# Side-chain swaps in an antibody Fv against a Betaproteobacteria Killer protein

Target, Killer protein from Betaproteobacteria: MVKTFRHKGLQKFFESGSLAGVQPHHAARLRMQLAALDTAQEIEDMSIPGFRLHPLKGREKGRWSIWVNGSWRLTFEFRDGDAYVLDYEDYH

Starting antibody Fv: VH: QVQLVQSGAEVKKPGSSVKVSCKAFGGSISSFSISWVRQAPGQGLEWMGRIISSLDTINYAQKFQGRVTLIADKSTNTAYMELSSLRSEDTAVYYCAGFNNFLVDGPGSIWGQGTMVTVSS VL: DIQMTQSPSSLSASVGDRVTITCRASQGIDDDLAWYQQKPEKAPKSLIYAASILASGVPSRFSGSGSGTDFTLTISSLQPEDFATYYCQQNDSTPSTFGGGTKVEIK

The site combined the target's N-terminal strand of loop (Met1 to Phe5), a helix from Gln11 to Ser16, the following loop from Gly17 to Ala20, and a second helical face bearing Arg31, Leu34, Ala35 and Asp38. Antibody residues carry H: for the heavy chain or L: for the light chain, numbered sequentially along each, and residues without a prefix belong to the target. All structures and binding effects here were computed, and only experiments could confirm them.

Each variant was compared with the parent sequence, meaning the best design up to that point.

## The Ser18 loop and the target's N-terminus

Swapping L:Asp31 to Gly in CDR-L1 decreased predicted affinity sharply. The aspartate had rested against Ser18 and hydrogen-bonded to both that residue and the backbone of Leu19. The variant could not be placed on the target with confidence. Glycine has no side chain to accept such bonds and also loosens a loop, so this position probably served as a polar anchor. The parent sequence was kept.

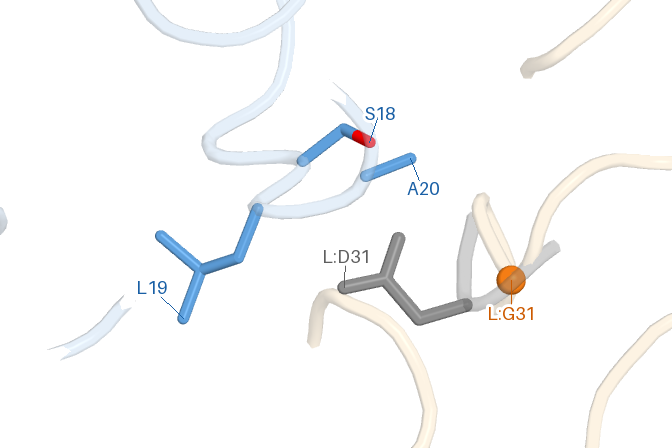
L:Asp31 to Gly beside Ser18, Leu19 and Ala20, with the old side chain in gray, the new one in orange and target residues in blue. These views use one predicted model apiece and draw its polar contacts as dashes; the description keeps to bonds found in a majority of the models.

With H:Ser54 to Trp in CDR-H2, predicted affinity fell steeply. The small serine had only grazed Met1, Val2, Lys3 and Phe14, and the tryptophan variant yielded no reliable complex. Those light contacts may have marked a narrow gap with no room for an indole ring. Serine stayed.

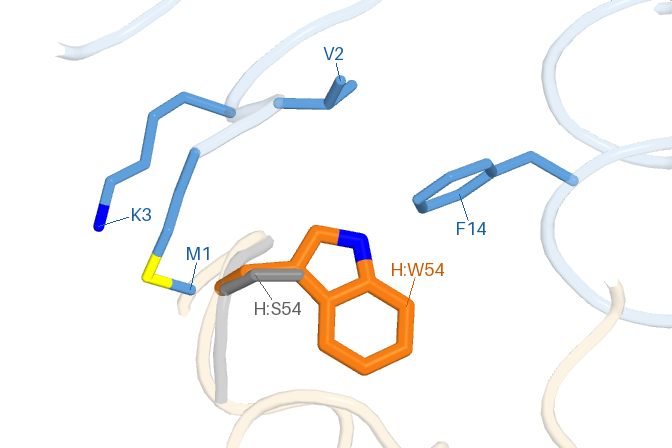
H:Ser54 to Trp, shown with Met1, Val2, Lys3 and Phe14.

## CDR-H3 and the surrounding loops

H:Phe102 to Val, in CDR-H3, left predicted affinity essentially unchanged. Valine lay against the same residues as the ring had, Phe14, Arg31, Leu34 and Ala35, although H:Leu55 lost its contact with Phe14. This largely hydrophobic patch apparently did not require an aromatic partner. With nothing gained, the swap was not retained.

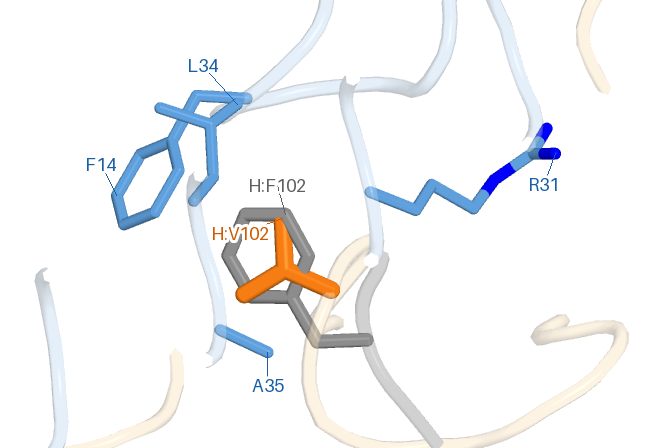
H:Phe102 to Val among Phe14, Arg31, Leu34 and Ala35.

A variant pairing H:Ser54 to Arg with L:Ile53 to Phe decreased predicted affinity. Previously the serine had skimmed the N-terminal residues and Phe14, while the CDR-L2 isoleucine had brushed Leu19 and Arg31. No trustworthy placement emerged afterwards. Both swaps added bulk, and the arginine put a positive charge near Lys3, but their effects could not be separated. Neither was kept.

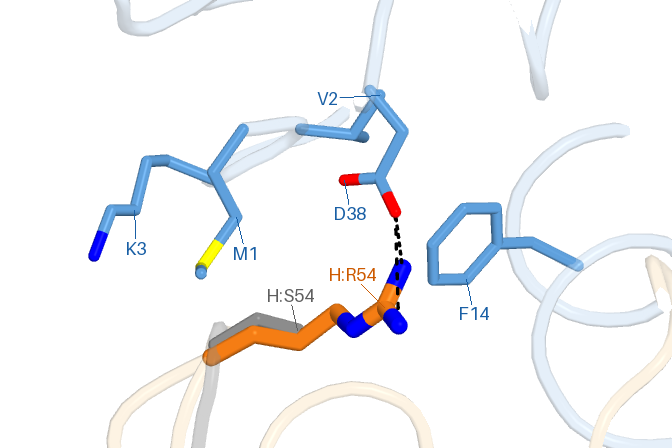
H:Ser54 to Arg, with Met1, Val2, Lys3, Phe14 and Asp38.

Predicted affinity held about level after L:Asp92 to Asn in CDR-L3. The aspartate had formed a salt bridge with Lys12 and a hydrogen bond to it through its own backbone. The neutral amide still hydrogen-bonded to Lys12, and L:Asp32 took up a salt bridge with that lysine, which plausibly compensated for the lost charge. The parent sequence stood.

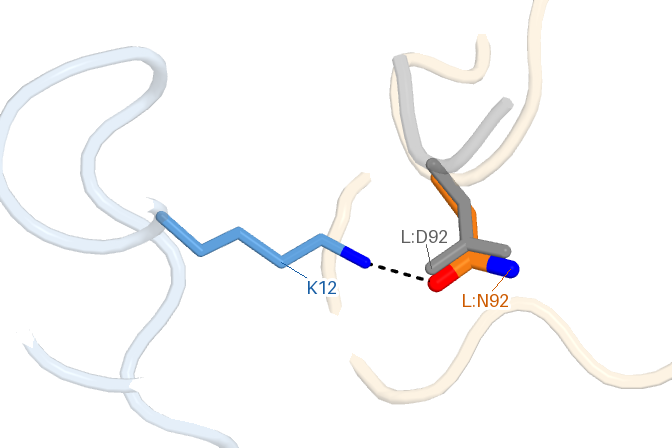
L:Asp92 to Asn next to Lys12.

Combining H:Ser33 to Trp with H:Leu55 to Phe produced a large decrease in predicted affinity. The CDR-H1 serine had been just within reach of Glu15, and the CDR-H2 leucine had nestled against Lys3, Phe5, Phe14 and Glu15. The variant had no dependable bound arrangement. Two larger rings may have crowded the region around Glu15, though either could have been responsible. Both were discarded.

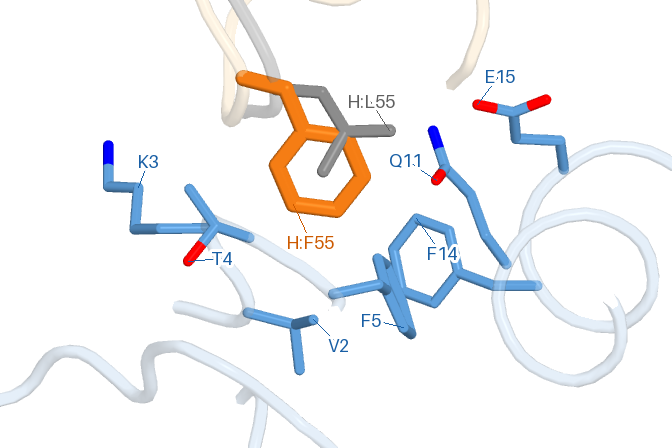
H:Leu55 to Phe, with the variant laid onto the earlier design's pose, near Val2, Lys3, Thr4, Phe5, Gln11, Phe14 and Glu15.

Together, H:Phe102 to Leu and L:Ile53 to Asn increased predicted affinity. Leucine preserved the packing against Phe14, Arg31, Leu34 and Ala35. Asparagine still brushed Leu19 but no longer reached Arg31. A flexible aliphatic chain may have fitted the helical patch more comfortably, or a polar amide may have suited the edge of the interface better than isoleucine. The similar contacts did not settle which swap mattered. Both entered the parent sequence.

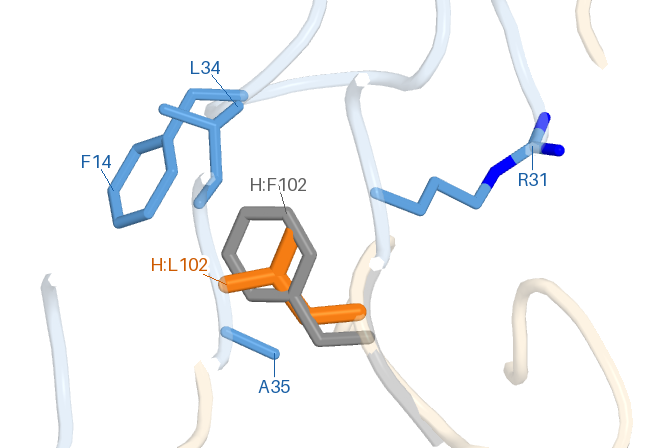
H:Phe102 to Leu against Phe14, Arg31, Leu34 and Ala35.

## CDR-H2 and the rim of the interface

Trimming H:Leu55 to Gly decreased predicted affinity. The packing against Lys3, Phe5, Phe14 and Glu15 vanished, and glycine made no lasting contact. Elsewhere, H:Arg50 gained a salt bridge with Glu15, and H:Ser53 formed hydrogen bonds with the backbone of Val2 and, through its own backbone, with Lys3. These polar gains apparently did not repay the loss of a side chain covering the phenylalanines. Leucine was kept.

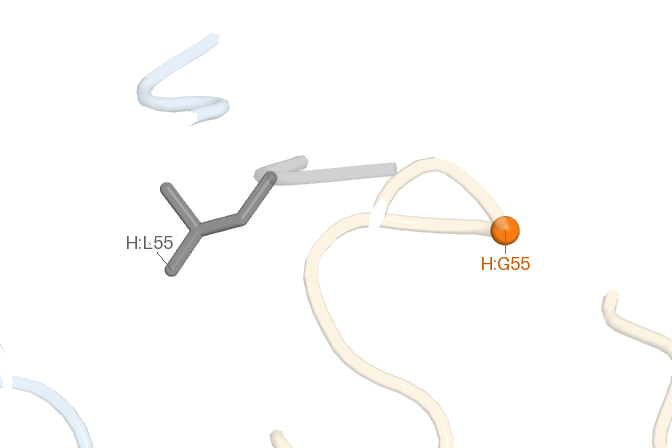
H:Leu55 to Gly, with the old binder laid onto the new pose and no target residue close enough to draw.

The pair H:Val104 to Ile and L:Thr94 to Gly made no appreciable difference to predicted affinity. Neither the CDR-H3 position nor the CDR-L3 position touched the target consistently, before or after, which fitted the flat result. The parent sequence did not change.

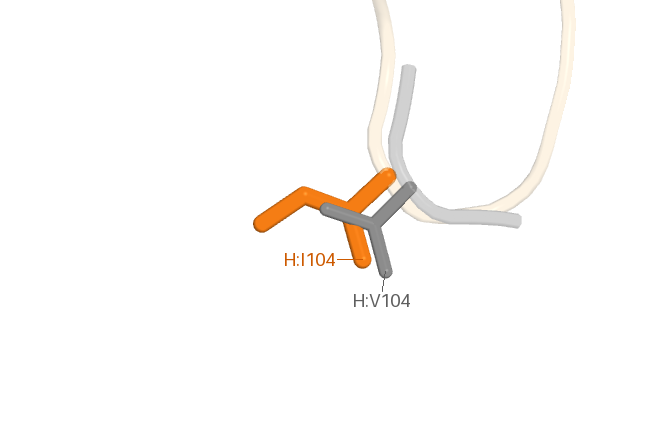
H:Val104 to Ile, with no target residue near enough to be drawn.

When L:Asn53 was swapped to Asp, predicted affinity dropped heavily. Asparagine had only skimmed Leu19, yet the aspartate variant lacked a credible bound position. So slight a contact did not explain the loss. Since the two side chains are nearly the same shape, charge was the likely cause, perhaps through the cost of shielding a carboxylate from water or through repulsion from the acidic CDR-L1. Asparagine remained.

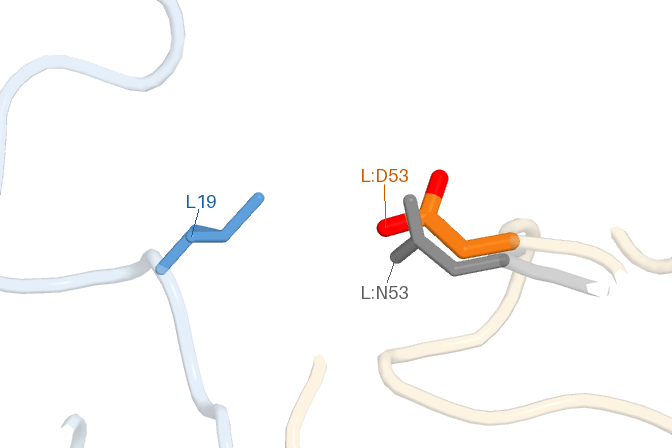
L:Asn53 to Asp near Leu19, with the variant laid onto the earlier design's pose.

H:Leu55 to Met together with H:Phe99 to Lys greatly decreased predicted affinity. Methionine still lay against Lys3, Phe5 and Phe14, but exchanged Glu15 for Gln11. In CDR-H3, the phenylalanine had covered Glu15, Ser16 and Gly17, whereas lysine offered a hydrogen bond to the Ser16 backbone.

The neighbours shifted as well. H:Asn101 traded its bond to the Phe13 backbone for one to the Glu15 backbone and settled against Ser16, H:Leu102 lost Arg31, and the H:Ser54 backbone bonded to Lys3. Losing the ring's broad cover may have unseated CDR-H3, although neither swap was tested alone. Both were dropped.

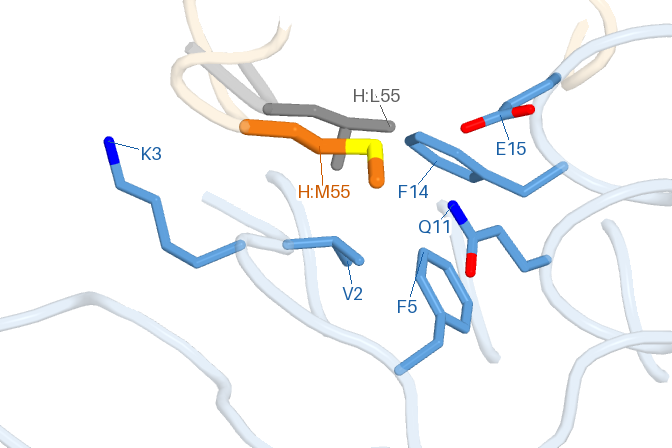
H:Leu55 to Met, shown with Val2, Lys3, Phe5, Gln11, Phe14 and Glu15.

Predicted affinity also decreased strongly with L:Asp31 to Met plus L:Ala50 to Tyr. Methionine gave up the aspartate's bonds to Ser18 and the Leu19 backbone and found no stable contact. In CDR-L2, where alanine had grazed Gly17 and Ser18, tyrosine pressed against Ser18 and Leu19 and bonded to the backbones of Leu19 and Ala20. Meanwhile L:Asp30 lost Ala20, and L:Asp32 lost its bond to Ser16. The tyrosine may have displaced CDR-L1, but the earlier glycine variant suggested that removing L:Asp31 was costly in itself. The parent sequence was retained.

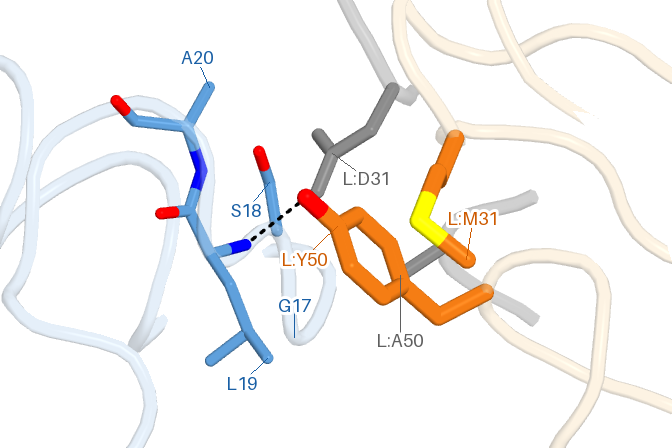
L:Ala50 to Tyr and L:Asp31 to Met along Gly17, Ser18, Leu19 and Ala20.

## The CDR-H2 turn and the CDR-H3 loop

H:Ser54 to Leu brought a large decrease in predicted affinity. Serine rested on Met1 in this parent sequence, and the leucine variant could not be modelled convincingly on the target. A hydrophobic side chain might seem a natural partner for Met1 and Phe14, but, as with tryptophan, there was probably too little space. The swap was rejected.

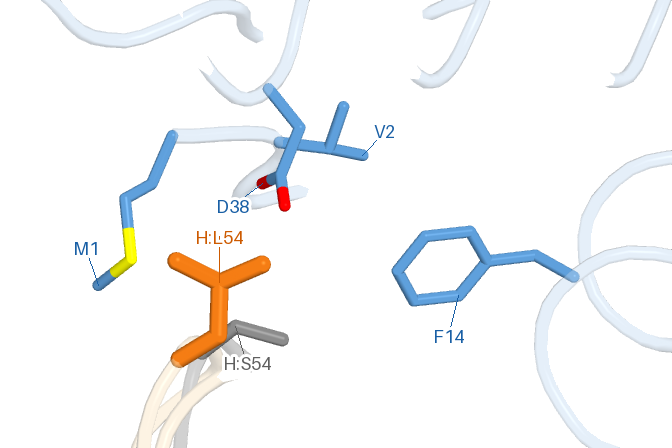
H:Ser54 to Leu, with the variant laid onto the earlier design's pose, beside Met1, Val2, Phe14 and Asp38.

A variant carrying H:Arg50 to Gln and H:Ser54 to Thr decreased predicted affinity. The CDR-H2 arginine had lightly touched Glu15, whereas glutamine made no persistent contact. Threonine rested on Met1 as serine had, and L:Asp32 gained a salt bridge with Lys12. Weaker attraction to Glu15 or crowding by threonine's extra methyl could each have accounted for the decline. Neither swap was carried forward.

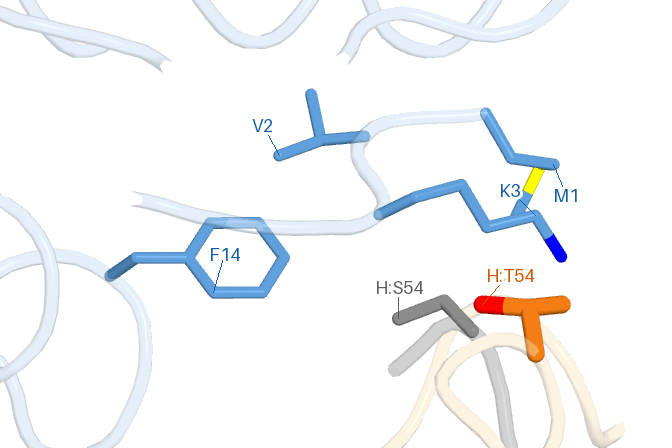
H:Ser54 to Thr, with Met1, Val2, Lys3 and Phe14.

Swapping H:Leu55 to His and the framework residue L:Tyr49 to Met left predicted affinity about where it was. Histidine kept the packing on Lys3, Phe5 and Phe14 and added a hydrogen bond to the Lys3 backbone. It lost Glu15, however, and H:Leu102 lost Arg31. Neither tyrosine nor methionine at L:49 engaged the target steadily. Gains and losses may have balanced, and the parent sequence stayed as it was.

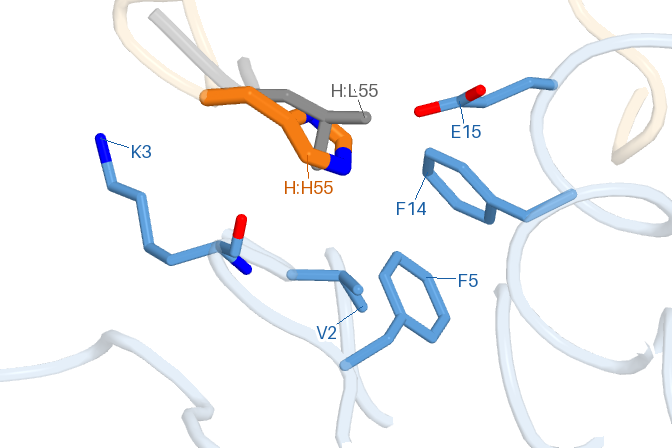
H:Leu55 to His among Val2, Lys3, Phe5, Phe14 and Glu15.

With H:Gly106 to Gln in CDR-H3, predicted affinity increased. Neither residue made a sustained contact with the target, but nearby H:Val104 now leaned on Arg31. The benefit therefore seemed indirect: replacing a flexible glycine may have favored a loop shape that brought the valine onto the helix. This variant became the parent sequence.

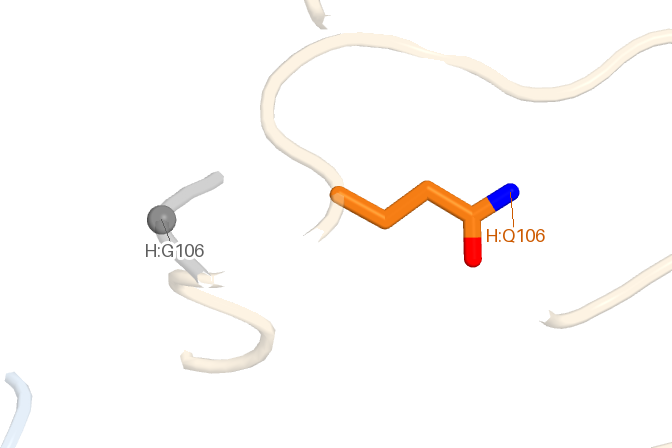
H:Gly106 to Gln, with the old binder laid onto the new pose and no target residue within drawing range.

H:Val104 to Ile, made alone in this background, had no clear effect on predicted affinity. Isoleucine lay against Arg31 just as valine did, so the added carbon appeared to find nothing more to cover. Valine was kept.

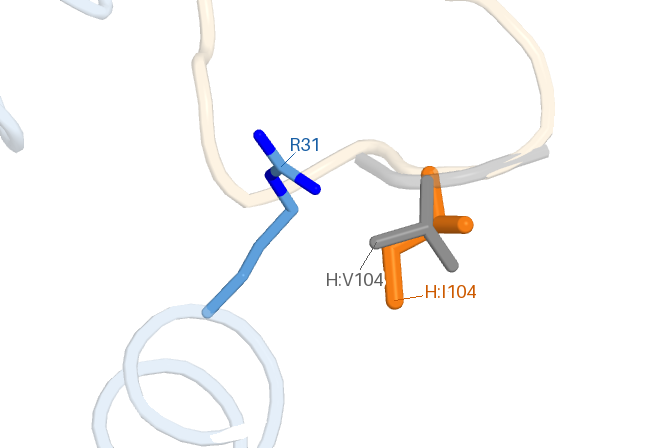
H:Val104 to Ile beside Arg31.

Pairing H:Ser28 to Ile with H:Ser54 to Thr decreased predicted affinity. H:28, in CDR-H1, had no regular contact with the target in either form. At H:54, serine's glancing contacts with Met1, Val2, Lys3 and Phe14 gave way to firmer packing on Met1 and Phe14. Closer contact could have meant crowding, consistent with the other enlargements there, though threonine was never tested alone. Neither swap was kept.

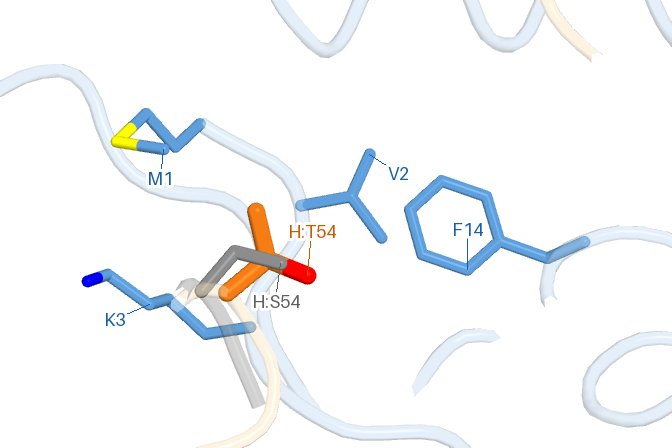
H:Ser54 to Thr in the variant also carrying H:Ser28 to Ile, with Met1, Val2, Lys3 and Phe14.

## The assembled interface

The best design overall carried H:Phe102 to Leu, L:Ile53 to Asn and H:Gly106 to Gln. Its predicted affinity was far higher than that of the starting antibody, although the modelled interface was only moderately confident.

Final antibody Fv: VH: QVQLVQSGAEVKKPGSSVKVSCKAFGGSISSFSISWVRQAPGQGLEWMGRIISSLDTINYAQKFQGRVTLIADKSTNTAYMELSSLRSEDTAVYYCAGFNNLLVDQPGSIWGQGTMVTVSS VL: DIQMTQSPSSLSASVGDRVTITCRASQGIDDDLAWYQQKPEKAPKSLIYAASNLASGVPSRFSGSGSGTDFTLTISSLQPEDFATYYCQQNDSTPSTFGGGTKVEIK

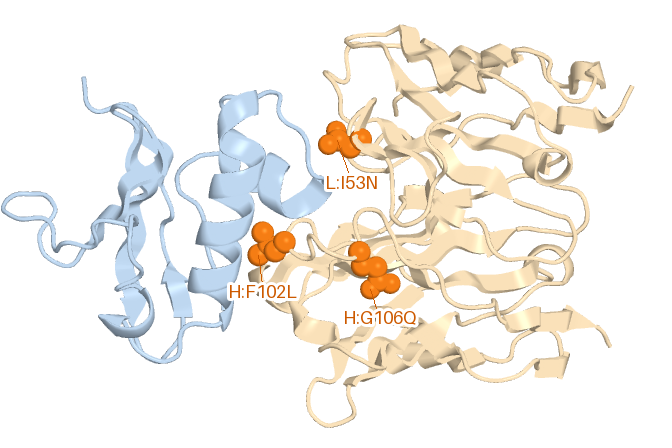
The whole final complex, with the target in pale blue, the binder in pale orange and side chains that differ from the start as orange spheres.

## What the target wants from a binder

The predictions favored moderately sized hydrophobic side chains around Phe14. H:Leu55 covered Lys3, Phe5, Phe14 and Glu15, with histidine tolerated in one paired variant. H:Leu102 covered Phe14, Leu34, Ala35 and Asp38 in the final model, and this position did not need a ring. H:Ile52 lay on Glu15 and H:Phe99 on Glu15 and Ser16. H:Asn101, which was never varied, bonded to the Phe13 backbone and Arg31. Valine or isoleucine at H:104 served equally against Arg31, and glutamine was preferred to glycine at H:106, apparently for loop shape.

On the light-chain side, the models favored polar partners. L:Asp31 bonded to Ser18 and the Leu19 backbone, flanked by L:Asp32 at Ser16 and L:Asp30 at Ala20. Lys12 accepted either aspartate or asparagine at L:92.

The predictions argued against enlarging H:Ser54, stripping the side chain from H:55, replacing L:Asp31 or putting a negative charge at L:53. Less certainly, because these came in pairs, they disfavored lysine at H:99 and bulky rings at H:33 or L:50. Overall they favored a snug hydrophobic fit on the helices and an intact set of CDR-L1 hydrogen bonds over added bulk.